# Tuning a minibinder against a JAB domain-containing protein

The target was a JAB domain-containing protein from Candidatus Woesearchaeota.

Target sequence: MLKPFSKVVLSSETAEDIAVLAAEAAPREFFSFVGGKVRDGVLRLDGLYYQQYYASEQFATVFHNLPMLNDCQATVHSHPGIARPSAADLHTFGKHGLVHFIIAKPYRIVDLRCFDKQGVPLAFSIERPLRKAY

Starting minibinder: DDEIQKALQARFKKAFKRFEEDAKELEESGGDDDGEEDERLLSRIKNKLKKLKKLIKQYDESGGDEQILQQIFLLFRLIRGMMREFRMNMARRQ

This is the structural model for those sequences.
Amino acid sequence: MLKPFSKVVLSSETAEDIAVLAAEAAPREFFSFVGGKVRDGVLRLDGLYYQQYYASEQFATVFHNLPMLNDCQATVHSHPGIARPSAADLHTFGKHGLVHFIIAKPYRIVDLRCFDKQGVPLAFSIERPLRKAY
Amino acid sequence: DDEIQKALQARFKKAFKRFEEDAKELEESGGDDDGEEDERLLSRIKNKLKKLKKLIKQYDESGGDEQILQQIFLLFRLIRGMMREFRMNMARRQ
Repeated sequence: MLKPFSKVVLSSETAEDIAVLAAEAAPREFFSFVGGKVRDGVLRLDGLYYQQYYASEQFATVFHNLPMLNDCQATVHSHPGIARPSAADLHTFGKHGLVHFIIAKPYRIVDLRCFDKQGVPLAFSIERPLRKAY
Repeated sequence: DDEIQKALQARFKKAFKRFEEDAKELEESGGDDDGEEDERLLSRIKNKLKKLKKLIKQYDESGGDEQILQQIFLLFRLIRGMMREFRMNMARRQ
């Protein structure tokens, strides 16, 4: 039984934030979970959720999984080179998430690429979220 | 009540004040007639600052919730990246 979605939609705010964070992290790779849910055959993705490991003089901690990890249906990471999954990426893709994004230098929104768990390219669209009054 | 938590709370408030000062400097140094993209970027920075202020308050009220802490760090990095982009845009116009 497939996890049926036929369409992937990424919020424009999340796409913009990914581009900024990928460029900020360079030359280091940026990684984040992406929030989302499947509804009526559409995987809608919005929000970035970061997991960080710290080691410091005051504490050495491995942070636990985020409580929303079950709601994090995608990942994103950056490449300094080609937006194509490596063998290591494919191994990671198989463990968690429905879709996986790679953004390559120069880290523009148009440089985002989307892949399934097997590394097969997927089409996706970017949509503005509905704005709310203050 | 942890000494580390108290130190983080103080650092967050100090960092937030620094971001507010930096945003004012960017607004004053940007031309009134410059591109709509730069005005939108400044507006995004201001909106992220509002979110950051709210998260810092929630972190204080929660007694140091680890999930809120991670979101604060993400926002710090995001805001720094957006400000750097704005400054680079200004430099290109010269």

All structures and binding outcomes here were computational estimates, and none was measured.

## The binder's third helix and its neighbors

The first mutant combined Gln67Thr, Gln70Asn and Leu74Ile in the binder's third helix. Gln67 had rested on target Pro67, Gln70 had grazed target Tyr50, Gln51, Gln52 and Phe63, and Leu74 had nestled against target Leu21, Leu48 and Tyr50. Together the swaps were predicted to diminish binding. The binder shifted, setting Thr67 on target Met68, Asn70 on Tyr50, and Ile74 on Leu48 and Tyr49. Losing the hydrophobic contact with Leu21 may have mattered.

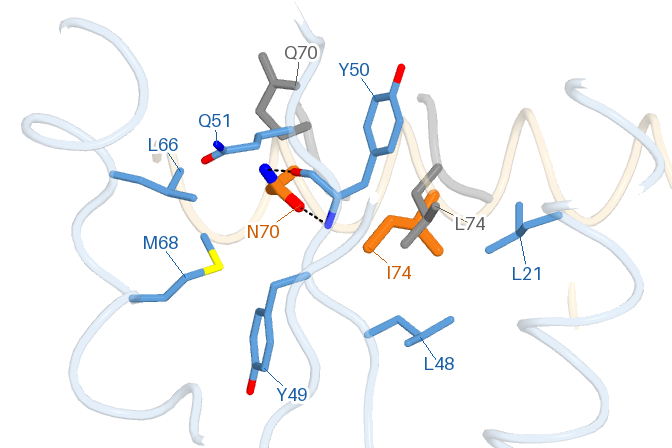
Leu74Ile and Gln70Asn near target Leu21, Leu48, Tyr49 and Tyr50, with old side chains gray, new ones orange and target residues blue. In every panel, a dashed line is a polar contact in that particular model; the discussion ignores those that don't recur across predictions.

Lys48Glu, Glu66Val and Leu78Ile came next. Lys48, in the binder's second helix, had formed salt bridges with target Glu13 and Asp17. In the third helix, Glu66 had leaned on target Phe63, and Leu78 on target Asp17, Val20 and Leu21. Predicted binding diminished sharply, and no reliable pose emerged. Placing a carboxylate opposite acidic residues was a plausible cause, though the other swaps could have contributed.

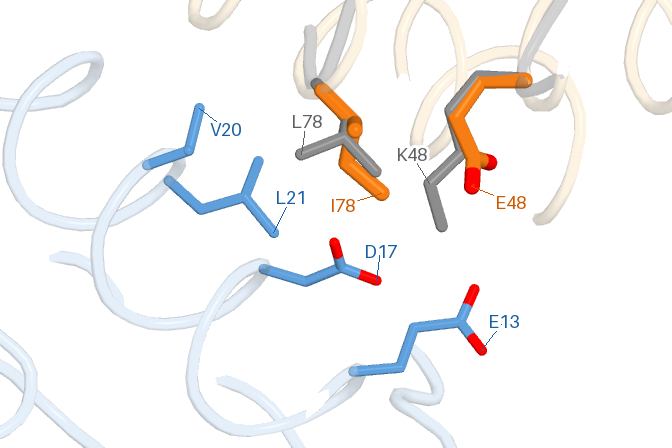
Leu78Ile and Lys48Glu, laid onto the earlier pose, beside target Glu13, Asp17, Val20 and Leu21.

Another mutant carried Asp38Ala, Gln67Arg and Phe73Leu. Binder Asp38, in the second helix, had no lasting target contact, Gln67 lay on target Pro67, and Phe73 only brushed target Gln52. Binding was predicted to stay about level. Although the pose moved, Ala38 remained free, Arg67 skimmed Pro67 and Leu73 still brushed Gln52, suggesting that these positions contributed little here.

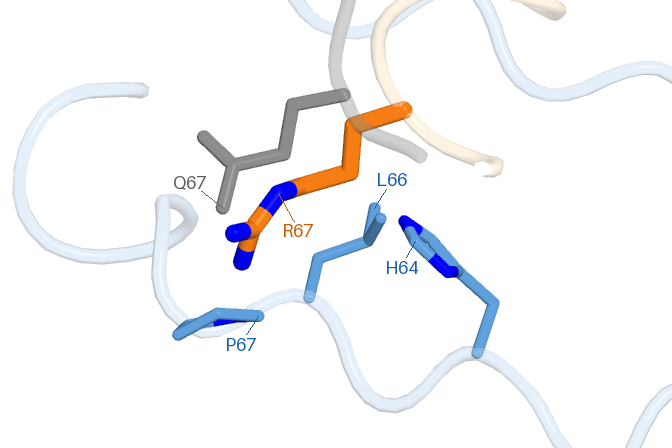
Gln67Arg beside target His64, Leu66 and Pro67.

Leu74Ile was then made alone, replacing the leucine that met target Leu21, Leu48 and Tyr50. It was predicted to diminish binding greatly. In a shifted pose, Ile74 lay against target Tyr49 and Tyr50 and had left both leucines. Isoleucine is as hydrophobic as leucine but branches closer to the backbone, so this patch probably selected for shape as well.

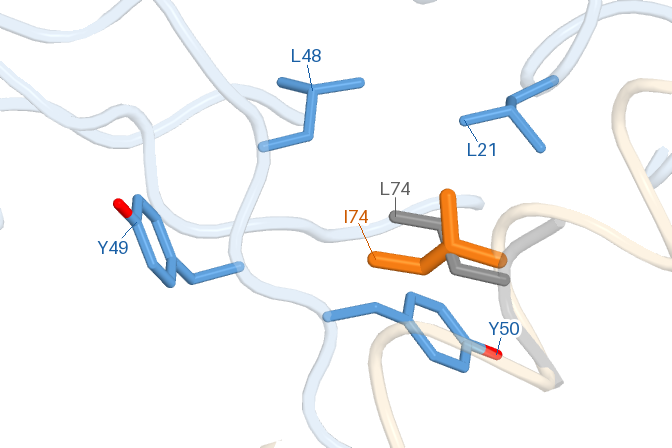
Leu74Ile among target Leu21, Leu48, Tyr49 and Tyr50.

One helical turn away, Gln71Arg changed a binder residue that lightly touched Leu48 and Tyr49 on a target strand. A large drop in binding was predicted. The binder moved, and Arg71 only grazed Tyr49. A long, charged side chain may have fitted poorly there, but such faint contacts did not explain the size of the loss.

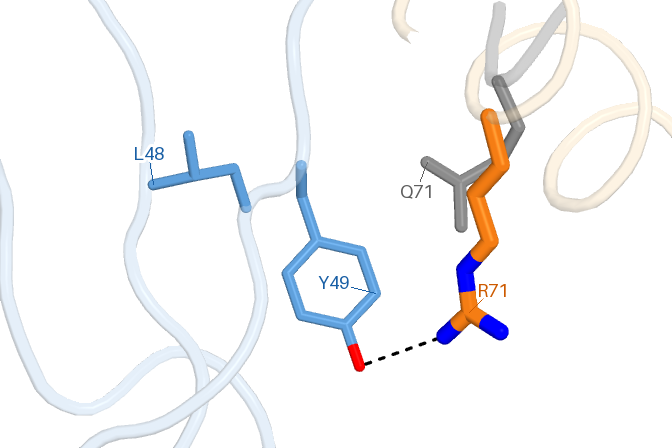
Gln71Arg next to target Leu48 and Tyr49.

## The target's acidic helix face and Phe63

Arg44Lys, Lys48Asp and Glu66Tyr were combined. Arg44, in the binder's second helix, had lain along target Glu16 and made salt bridges to it and Asp17. Lys48 had paired with target Glu13 and Asp17, and Glu66 had touched target Phe63. The combination was predicted to diminish binding severely, leaving no trustworthy pose. Lysine preserved the charge at 44, but aspartate reversed it at 48, making repulsion a likely factor.

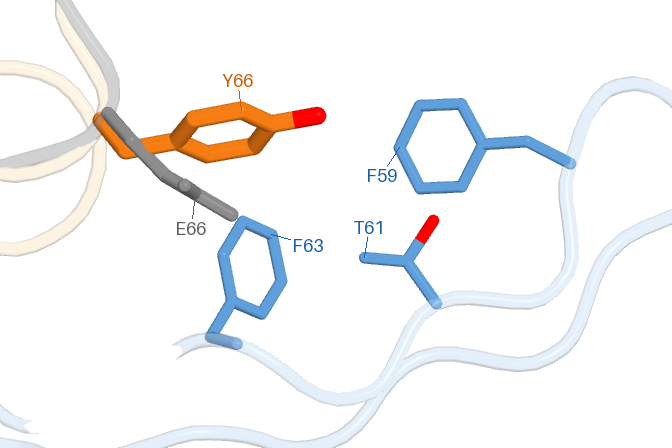
Glu66Tyr, laid onto the earlier pose, near target Phe59, Thr61 and Phe63.

The next mutant joined Arg44His, Glu66Asp and Gln70Arg. These replaced the binder's partner for target Glu16 and Asp17, its contact on Phe63, and the glutamine skimming the Tyr50 to Gln52 loop. Again, predicted binding fell steeply, and the binder could not be placed with confidence. Histidine is short and mostly neutral, so it probably could not sustain arginine's salt bridges, although no swap could be blamed individually.

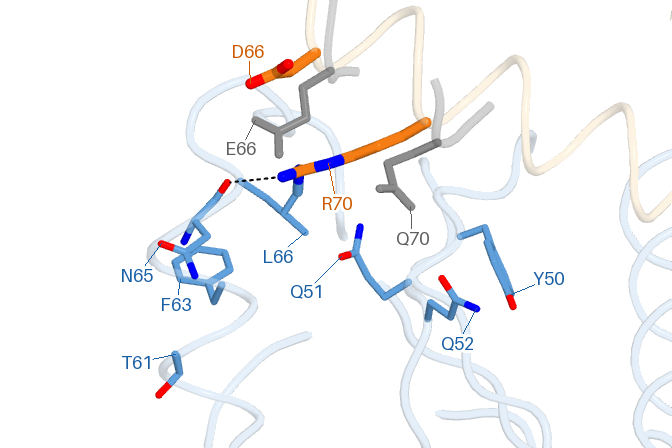
Gln70Arg and Glu66Asp near target Tyr50, Gln51, Gln52 and Phe63.

Lys48Ala, by itself, trimmed the binder side chain that reached target Glu13 and Asp17. This was predicted to diminish binding strongly, with no dependable pose. Alanine suits helices and adds no repulsive charge, so the loss pointed to the salt bridges themselves as important.

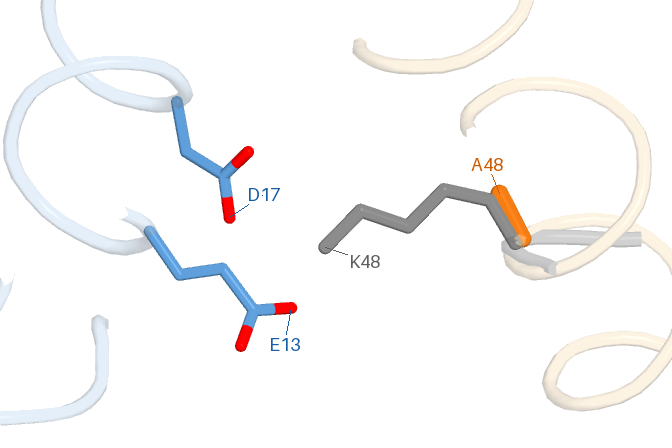
Lys48Ala, laid onto the earlier pose, opposite target Glu13 and Asp17.

## Around the target's Val20 and Leu21

Gly81Gln added a side chain where the binder's third helix passed close to target Val20 and Glu24. The prediction was for greatly diminished binding. Gln81 pressed on both residues and the pose shifted, bringing binder Gln71 onto target Tyr49 but pulling binder Met82 off Val20. The added bulk probably disturbed the close approach of the helices, so new contacts came at the expense of an existing fit.

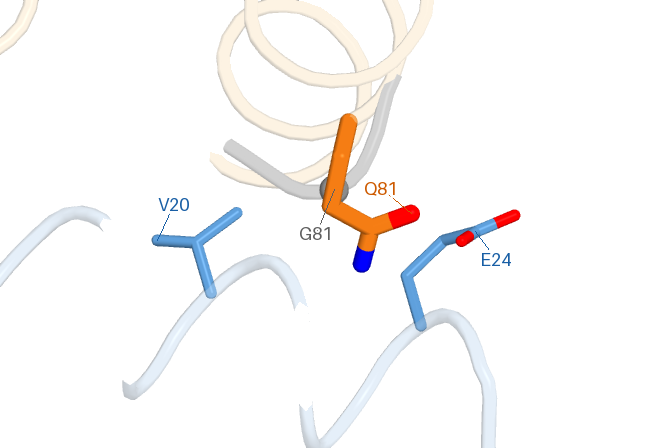
Gly81Gln facing target Val20 and Glu24.

Leu78Glu put an acid in place of the binder leucine lying on target Asp17, Val20 and Leu21. Binding was predicted to diminish drastically, and the modelled placement was unreliable. Glutamate would probably have been stripped of water against the nonpolar residues while also being repelled by Asp17.

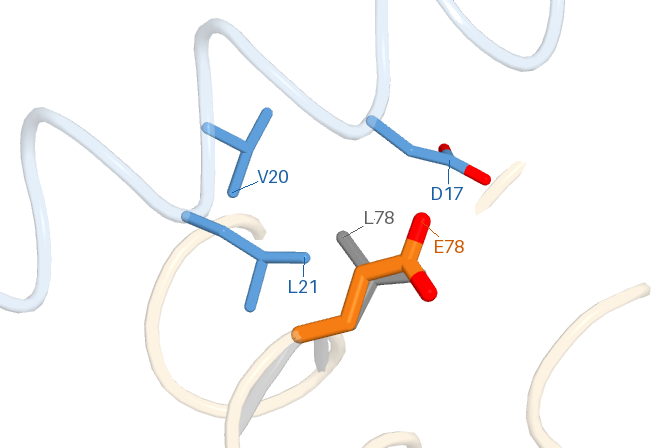
Leu78Glu, laid onto the earlier pose, against target Asp17, Val20 and Leu21.

Arg44Tyr exchanged the binder arginine paired with target Glu16 and Asp17 for an aromatic residue. It too was predicted to diminish binding heavily and gave no convincing pose. Tyrosine offers bulk and a hydroxyl but no positive charge, which these carboxylates seemed to need.

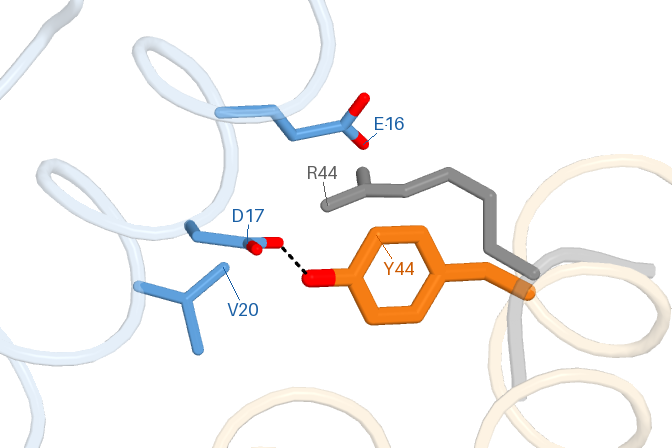
Arg44Tyr beside target Glu16, Asp17 and Val20.

Arg84His altered a third-helix residue that only just reached target Glu24. Predicted binding was essentially unchanged. His84 made no persistent contact, while a shift in pose let binder Gln71 hydrogen-bond to the backbone of target Leu48 and Tyr50. Unlike Arg44, this arginine appeared dispensable in the starting design, perhaps because it was so loosely engaged.

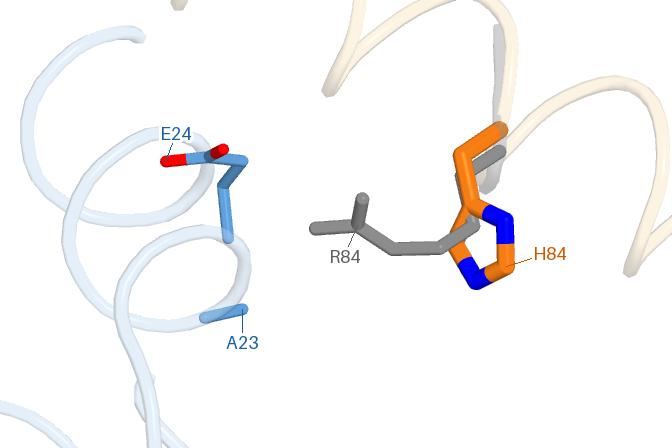
Arg84His near target Ala23 and Glu24.

Lys48Val, Lys51Ile and Leu74Phe made up the following mutant. Binder Lys48 had bridged to target Glu13 and Asp17, Lys51 had no regular partner, and Leu74 had sat on target Leu21, Leu48 and Tyr50. The set was predicted to diminish binding by a wide margin, without a credible pose. Losing the charge at 48 could have sufficed, as alanine had suggested, so phenylalanine's fit remained unknown.

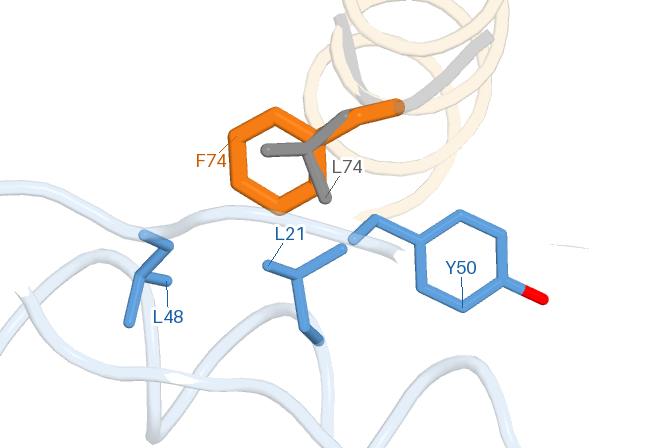
Leu74Phe, laid onto the earlier pose, among target Leu21, Leu48 and Tyr50.

Leu78Arg brought a positive charge to the binder position covering target Asp17, Val20 and Leu21. A steep loss of binding was predicted, and the pose was again uncertain. Arginine could in principle have paired with Asp17, but with both charges faring badly, nonpolar contact with Val20 and Leu21 appeared to matter more.

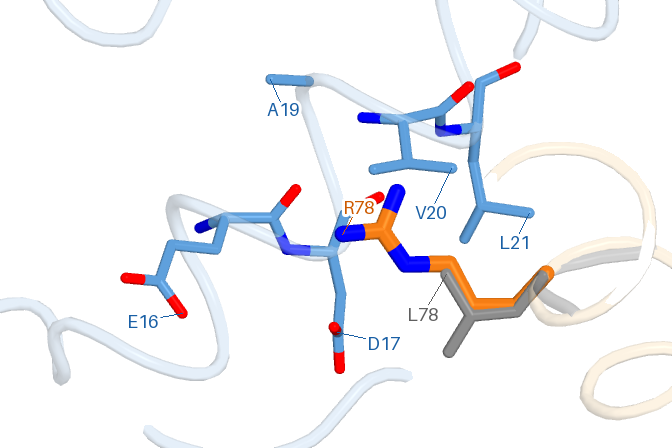
Leu78Arg, laid onto the earlier pose, near target Glu16, Asp17, Val20 and Leu21.

## The target's strand and loop from Leu48 to Gln52

Gln70Gly removed the binder side chain that loosely touched target Tyr50, Gln51, Gln52 and Phe63. The swap was predicted to boost binding, and this mutant replaced the starting sequence as the best design so far. Gly70 merely skimmed Tyr50, but the binder repositioned. Its Gln67 gained a hydrogen bond to the backbone of target Asn65, while its Gln71 bonded to the backbone of Leu48 and settled on Tyr49. Glycine usually destabilizes a helix, but here it may have cleared room for its neighbors.

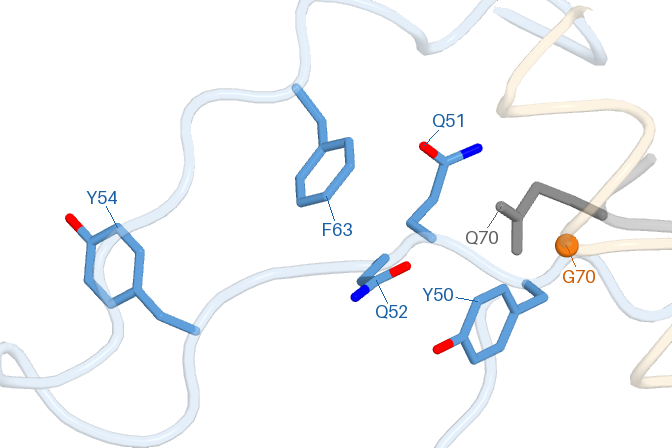
Gln70Gly beside target Tyr50, Gln51, Gln52 and Phe63.

With Gly70 kept, Gln71Asn shortened the binder side chain that now lay on target Tyr49 and hydrogen-bonded to the backbone of Leu48 and Tyr50. This was predicted to diminish binding. Asn71 held only the Tyr50 bond. Binder Lys51 also lost a salt bridge it had in the Gly70 design with target Glu13, and binder Gln67 lost its bond to Asn65. Being one methylene shorter, asparagine probably could not span the same backbone groups.

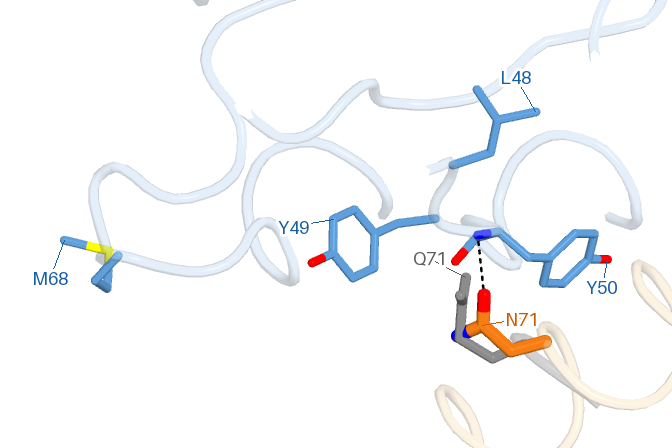
Gln71Asn near target Leu48, Tyr49, Tyr50 and Met68.

Glu21Lys, Gln67Asn and Glu85Arg were added to the Gly70 design. Glu21, in the binder's first helix, had no steady target contact, Gln67 bonded to the backbone of target Asn65, and Glu85 grazed target Val20. A boost in binding was predicted, and all three were carried into the best design so far.

In the shifted pose, Lys21 remained unengaged, Asn67 bonded to the backbone of target Gln52, and Arg85 brushed target Ala19 and Val20. Binder Arg44 gained packing and a backbone hydrogen bond with target Glu13, and binder Gln58 met target Asn65, though the Lys51 salt bridge was lost. Both the new bonds and a more positive charge near an acidic surface could have helped, but no swap was tested separately.

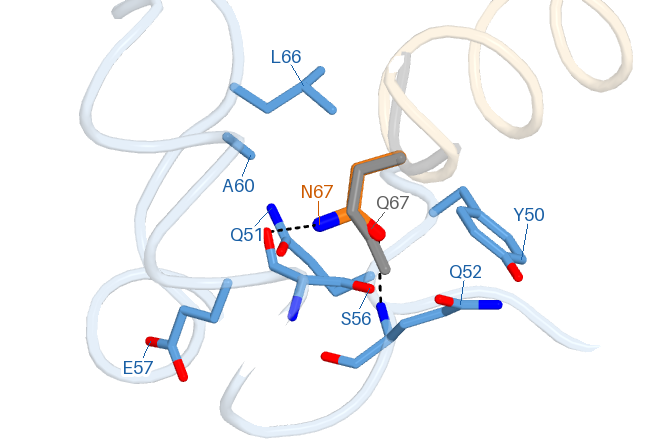
Gln67Asn, with the old binder laid onto the new pose, near target Tyr50, Gln51, Gln52 and Leu66.

Gln71Asn was tried again in this background, where binder Gln71 bonded to the backbone of target Leu48 and Tyr50 and rested on Tyr49 and Leu66. This time binding was predicted to hold roughly steady, and Gln71 was retained. Asn71 kept the Tyr50 bond and leaned on that residue, while binder Gln58 left target Asn65. The Tyr50 packing may have compensated, but the contacts did not fully explain why the same swap now cost so little.

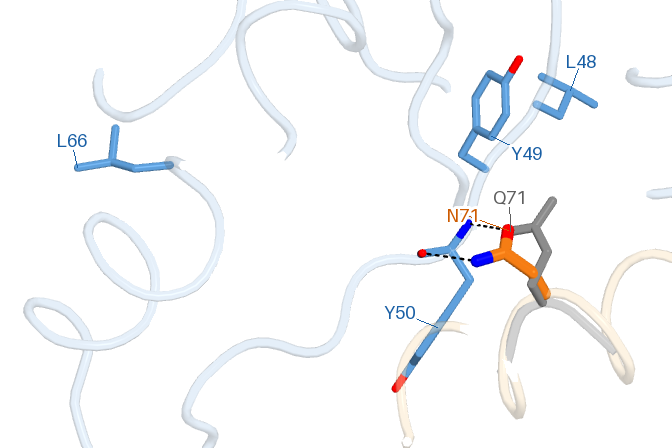
Gln71Asn among target Leu48, Tyr49, Tyr50 and Leu66.

## The whole interface

The best design overall carried Glu21Lys, Gln67Asn, Gln70Gly and Glu85Arg. Together these were predicted to boost binding greatly over the start, with a confidently modelled interface.

Final minibinder: DDEIQKALQARFKKAFKRFEKDAKELEESGGDDDGEEDERLLSRIKNKLKKLKKLIKQYDESGGDENILGQIFLLFRLIRGMMRRFRMNMARRQ

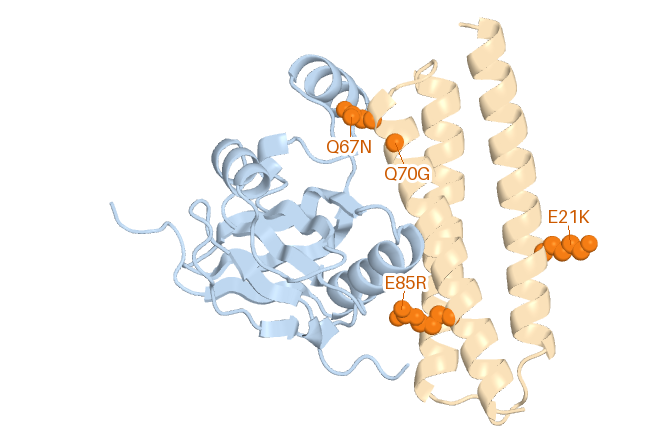
The final complex, with the target pale blue, the binder pale orange and side chains that differ from the start as orange spheres.

The predictions favored positive charge opposite the target's Glu13, Glu16 and Asp17, supplied by binder Arg44 and Lys48. In the final model, binder Arg40 also paired with target Glu16, although it lay near the like charge of Arg128, and binder Arg84 paired with Glu24. The hydrophobic center favored leucine at binder position 74, against target Leu21, Leu48 and Tyr49, and at 78, against Val20 and Leu21, with Met82 also covering Val20.

Along the target's strand and loop, the preferred design used neutral amides to bond with backbone: Gln71 to target Leu48 and Tyr50, and Asn67 to Gln52. Asparagine was tolerated at 71 only in the later background. Glycine was favored at binder positions 70 and 81, where the chains appeared to need room. The changes to avoid, by these predictions, were loss of positive charge at 44 or 48, either charge at 78, isoleucine at 74, arginine at 71 and added bulk at 81.